User: The target is a bacterial Rieske (2Fe-2S) protein: MKIKICRQQDLAEGSVRTAKVLARTIAVIRIDGELYGLEADCKHMKASIARGKIEGHTITCPAHGWQYDIRTGACLNEPWAQLKTFPVVVEDGQVCVEVSV

The starting design is an 85-residue minibinder: SRAVLEYYRRLARRLFSGLLREEVADALEDIYLIVLRKGDFEMARNYMEEAIRELEKFMSAEEARRLRRLFDRFLREIIRMALNQ

Co-folded model of the target and the binder:
Amino acid sequence: MKIKICRQQDLAEGSVRTAKVLARTIAVIRIDGELYGLEADCKHMKASIARGKIEGHTITCPAHGWQYDIRTGACLNEPWAQLKTFPVVVEDGQVCVEVSV
Amino acid sequence: SRAVLEYYRRLARRLFSGLLREEVADALEDIYLIVLRKGDFEMARNYMEEAIRELEKFMSAEEARRLRRLFDRFLREIIRMALNQ
């Protein structure tokens, strides 16, 4: 199932766009022209990472400072923590993520 | 031990449908990892309660009771497994 997140033109380099999909938020992030799809709910207390600081391929959750590798979803602070990743596709100028059903 | 997680993920997929099914199944894995990889039972319970609070917004009262029973049973079983290791 493809979920539309935003228009391609609305996703600036180094920026984050999100969409709510039932109980969770999915983010798309553009870094060096590549698009990454991730859960946006931090594994600590489900605070949003969407407004977190991005440095290289690392996003820092603003609530408690947990850091995630945008490419993989891996948490740098807690090895057990992993954000789900989602394939990103661009279709008719729309940035979409593929979500299993 | 991972077999228990997969059993409960399959059960969740039978009890719920569509996008909700996968969100429930993914929440079970998160709870599993907190208990069996981090070893923090209080954090696991707090995570579970937050997940239920968010998920129940997208289901009937009957489905929400099933979700609660599923998660409570799962958490009890994986804590028991962790204590027996």

How does it sit on the target?

Advisor: The structures and outcomes here are all computed predictions, not measured results. The binder docks through helices 2 and 3. Its L19, L20, L55 and F58 cover a nonpolar patch around target L22 and A23, while its E23 and D26 form salt bridges with target R24. Farther along, binder I34, R37, K38 and M43 gather around target W80.

User: What does E23I do?

Advisor: E23I is disfavored by the calculation. On helix 2, the glutamate pairs with target R24 and hydrogen-bonds to the backbone of A23 and R24. Isoleucine still rests against target L22 and R24 but can make none of those polar links, which probably explains the loss.

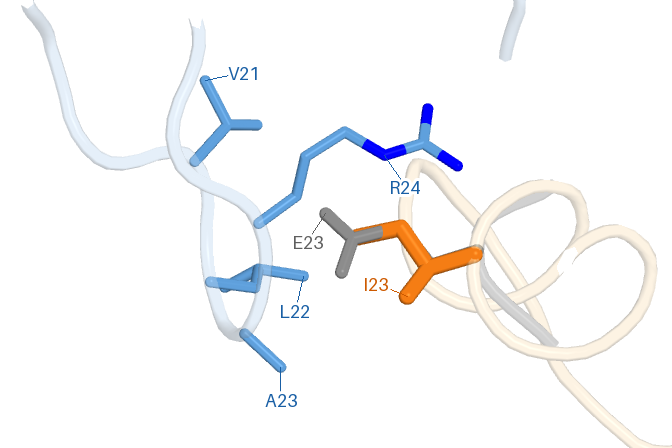
E23I beside target L22, A23 and R24, with the old side chain gray, the new one orange and target residues blue. Each close-up shows one of several predicted models, with close polar atoms joined by dashes; a bond that most other predictions lack is treated as absent in the text.

User: And E22A, next door?

Advisor: The calculation favors E22A, so this becomes the incumbent, the design that further swaps build on. The glutamate lies against target S100, whereas alanine only grazes that area. Binder L19 gains contact with target I3, although binder E23 loses its bond to the R24 backbone. A smaller side chain may let the nearby leucine settle in better.

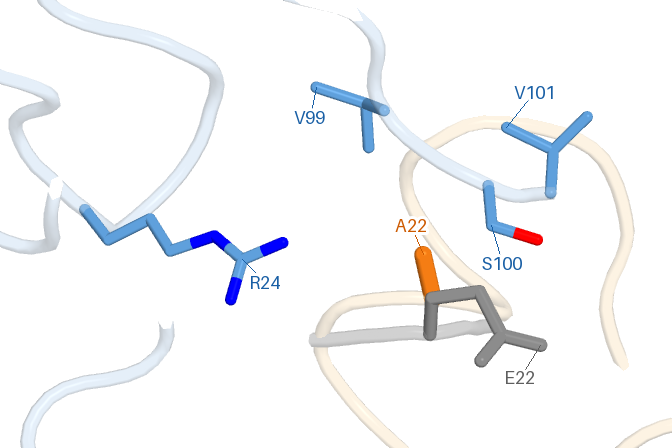
E22A with target R24, V99, S100 and V101.

User: What about I78A?

Advisor: I78A is neither favored nor disfavored, and the incumbent stays. This helix 4 position makes no lasting contact with the target as either residue.

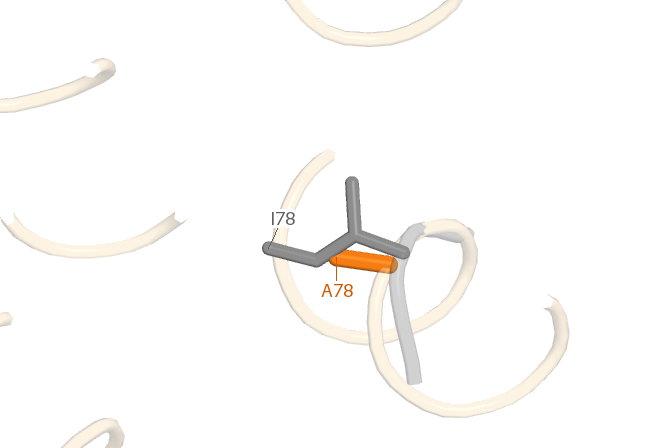
I78A, with no target residue near enough to draw.

User: How do R37Q and M81Q fare together?

Advisor: R37Q with M81Q is favored, and both join E22A in the incumbent. Binder position 37, on helix 2, leans on target W80 before and after, while position 81, on helix 4, stays out of the interface. The contacts do not explain the gain, and neither swap can take the credit alone.

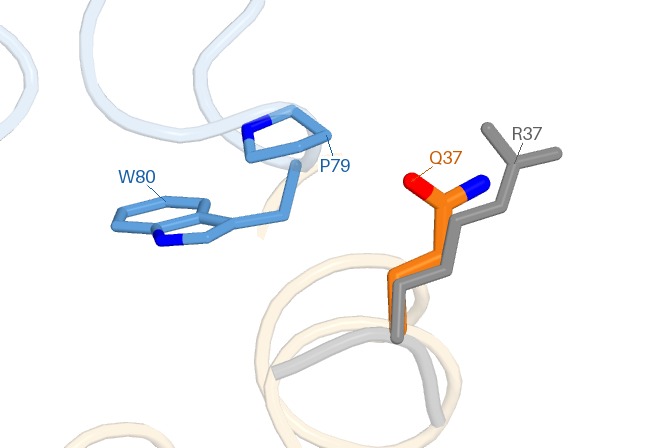
R37Q beside target P79 and W80.

User: What happens with L19E?

Advisor: L19E is strongly disfavored. The helix 2 leucine nestles among target M1, I3, V21, L22 and V99. Glutamate keeps only V21 and L22 of these and adds a salt bridge to target R24. That bridge apparently cannot repay the lost packing and the cost of putting a charge in a nonpolar patch.

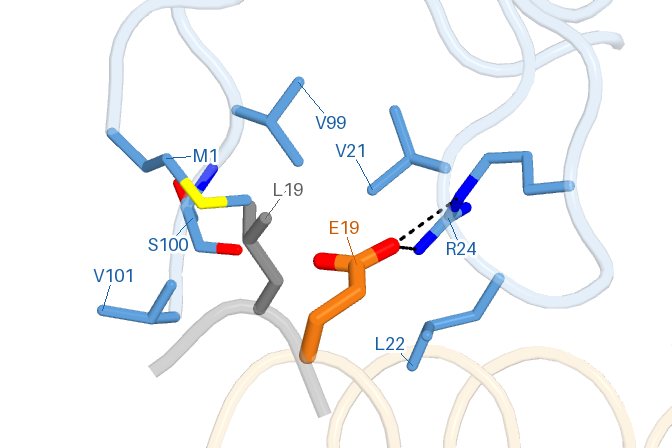
L19E among target M1, V21, L22, R24 and V99.

User: And E23Q with F74H?

Advisor: The calculation disfavors E23Q with F74H. Glutamine hydrogen-bonds to the target backbone at V21, A23 and R24 but gives up the R24 salt bridge, and binder L19 loses touch with target I3, V21 and L22. Binder position 74, on helix 4, has no stable target contact either way, though this trial cannot exclude an effect on the fold.

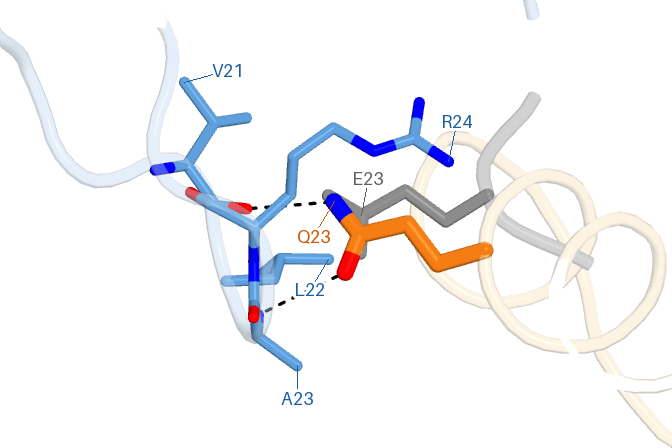
E23Q with target V21, L22, A23 and R24.

User: What does F58L do?

Advisor: F58L is disfavored. From helix 3, both side chains reach target L22 and A23, although binder L19 loses target V21 after the swap. The broader aromatic ring may cover this patch more fully than leucine does.

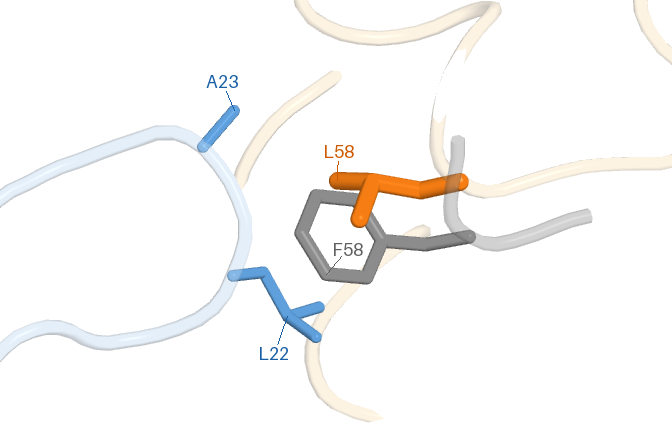
F58L against target L22 and A23.

User: How about G18M with K38Y?

Advisor: Together, G18M and K38Y are heavily disfavored. The binder's loop glycine only brushes target V101, while methionine reaches target M1. On helix 2, tyrosine keeps the lysine's contact with target W80 but replaces its salt bridge to E78 with a hydrogen bond and packing. The lost charge, the lost flexibility of glycine, or both could be responsible.

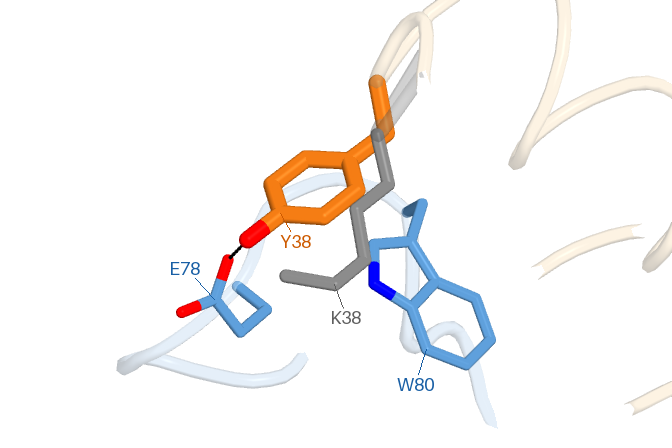
K38Y beside target E78 and W80.

User: What if E23Q comes with N46A?

Advisor: E23Q with N46A is disfavored by the calculation. Alanine on helix 3 picks up a contact with target M45, where asparagine has no regular partner. Glutamine again trades the bridge to target R24 for backbone hydrogen bonds, and binder L19 again slips off target I3, V21 and L22. The repetition casts suspicion on E23Q.

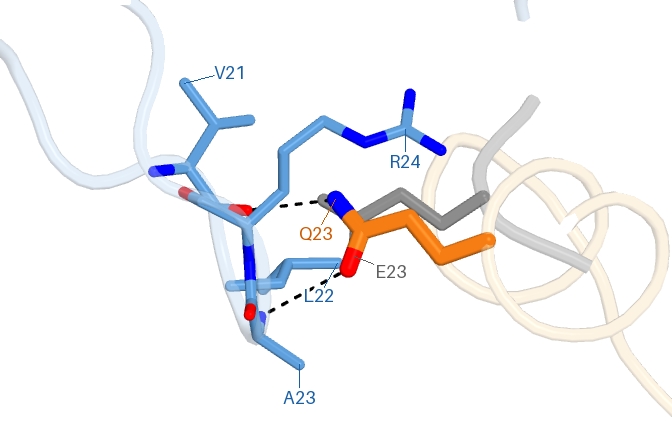
E23Q near target V21 through R24.

User: And A22E with N46A?

Advisor: The calculation strongly disfavors A22E with N46A. The restored glutamate presses against target S100 and V101, and binder L19 loses target I3 and V21. Binder A46 holds no steady target contact here. This fits the idea that a longer side chain at position 22 disturbs the leucine's seating.

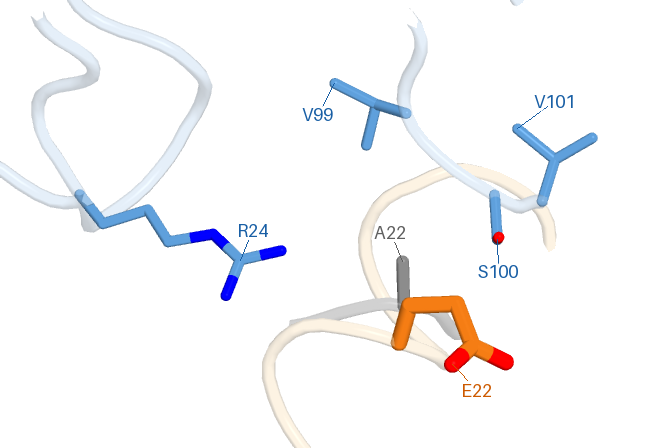
A22E with target R24, V99, S100 and V101.

User: What does N46A do alone?

Advisor: N46A comes out about level with the incumbent and is not kept. Neither residue engages the target consistently. That points to its partner swaps as the likelier causes in the previous two trials.

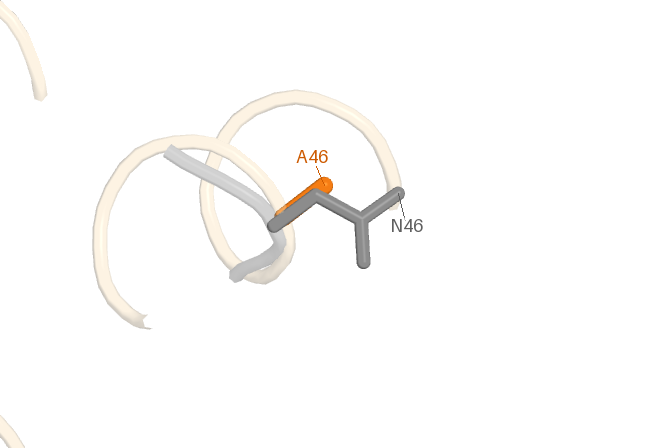
N46A, with no target residue within drawing range.

User: And E23Q alone?

Advisor: On its own, E23Q is disfavored. Glutamine is nearly the same size as glutamate but neutral. It adds hydrogen bonds to the target backbone, yet loses the R24 salt bridge and the contact with L22, while binder L19 shifts from target I3, V21 and L22 toward V101. The extra hydrogen bonds seem a poor exchange for charge pairing and nonpolar packing.

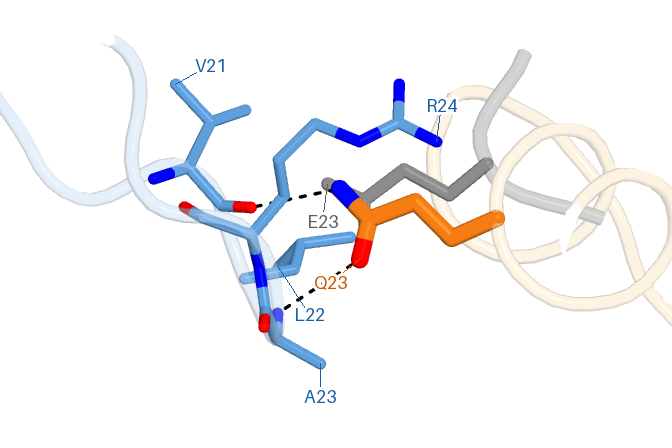
E23Q alongside target V21, L22, A23 and R24.

User: How do L33H and K38R fare?

Advisor: L33H with K38R is disfavored. Both helix 2 positions still touch target W80, and arginine preserves the salt bridge to target E78, so the contacts offer no clear reason. Histidine's polarity or arginine's shape might suit the tryptophan's surroundings less well.

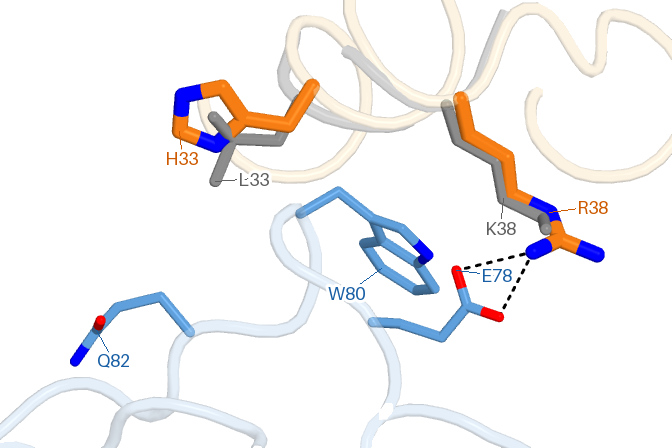
K38R and L33H with target E78, W80 and Q82.

User: What about A22E with E23Q?

Advisor: The calculation disfavors A22E with E23Q. The bridge to target R24 disappears and binder L19 shifts as it does with E23Q alone, while binder E22 merely skims target V101. The setback is smaller than for A22E with N46A, so these effects do not appear simply to add.

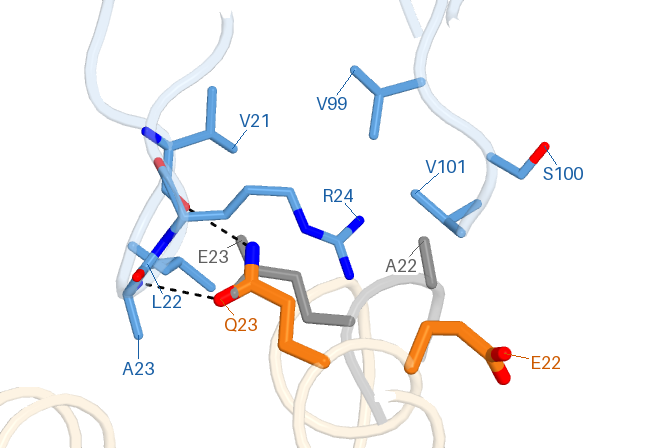
E23Q and A22E with target V21 through R24 and V99 through V101.

User: And L20K with K38E?

Advisor: L20K with K38E is disfavored by a wide margin. On helix 2, K20 still meets target L22, but brings a charge to a nonpolar contact. Binder E38 touches and hydrogen-bonds to target W80, yet faces target E78 with a like charge in place of a salt bridge. Binder R21 also loses its hydrogen bond to the target's V101 backbone. Either swap could plausibly do harm.

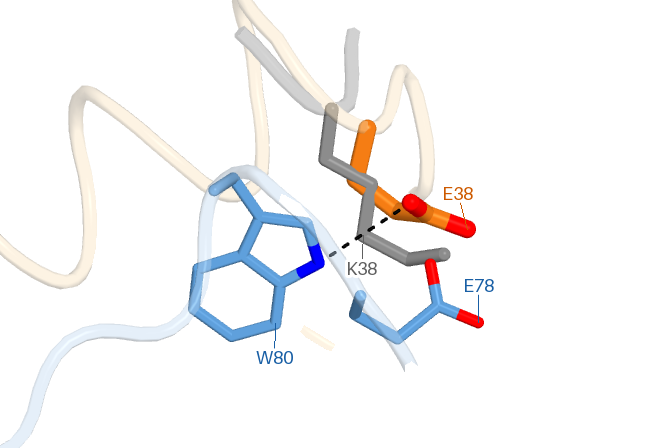
K38E next to target E78 and W80.

User: What happens with A22Y and E54D?

Advisor: A22Y with E54D is disfavored. Tyrosine lies against target V99, S100 and V101, which alanine hardly reaches. On helix 3, aspartate forms a salt bridge with target K46, where glutamate only grazes target A23. However, binder L19 loses target V21, and binder R21 loses its bond to target V101. The bulky ring may displace its neighbors, though the trial does not isolate it.

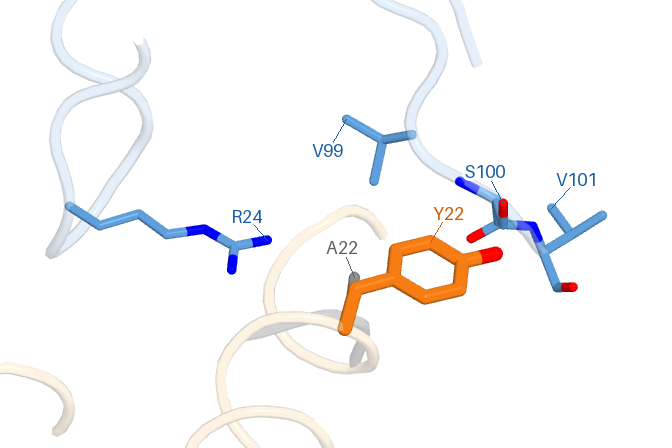
A22Y beside target R24, V99, S100 and V101.

User: How about E23V with K38R?

Advisor: The calculation heavily disfavors E23V with K38R. Valine touches target L22 and R24 but offers neither the salt bridge nor the bond to the A23 backbone. Arginine stays on target W80, this time bonding to the backbone of target H44 and leaving E78. Losing both charge pairs probably matters, despite new bridges from binder D26 and D30 to target K84 and K46.

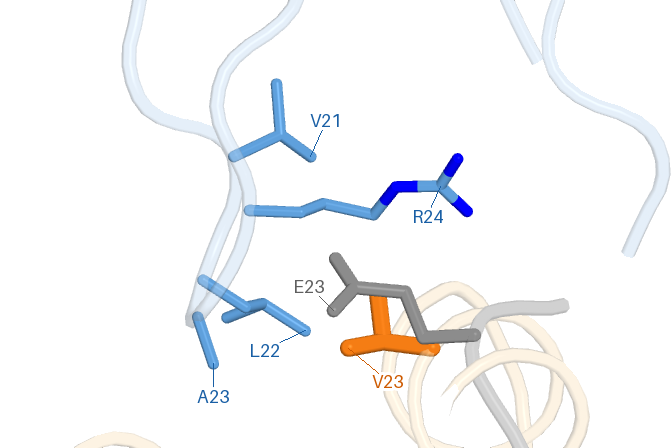
E23V with target V21, L22, A23 and R24.

User: Which design is best overall?

Advisor: The incumbent carrying E22A, R37Q and M81Q, which is strongly favored over the start and has a confidently predicted interface. Its sequence is: SRAVLEYYRRLARRLFSGLLRAEVADALEDIYLIVLQKGDFEMARNYMEEAIRELEKFMSAEEARRLRRLFDRFLREIIRQALNQ

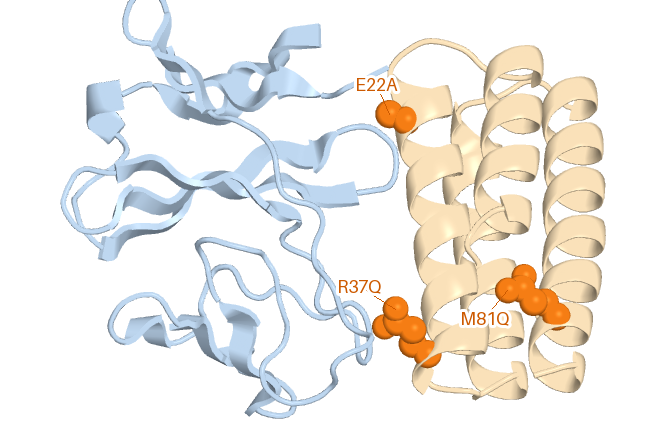
The final complex, with the target pale blue, the binder pale orange and the side chains that differ from the start as orange spheres.

User: So what does this target want from a binder?

Advisor: The predictions favor nonpolar cover for the patch around target L22, with leucine at binder position 19 and phenylalanine over leucine at 58. Beside it they favor glutamate at 23, which pairs with target R24 and bonds to the A23 backbone, and a small residue, alanine, at 22.

Around target W80, the favored design places L33, I34, Q37, M43 and K38, whose charge pairs with target E78. The evidence for binder L33, Q37 and K38, like that for L20, comes only from paired swaps, and I34 and M43 are untested.

The predictions argue against an acid at binder position 19 or a neutral residue at 23 and, less certainly, against bulk at 22 or replacing the lysine at 38. A new contact tends not to improve predicted binding when it comes at the expense of L19's packing or the salt bridges made by E23 and K38.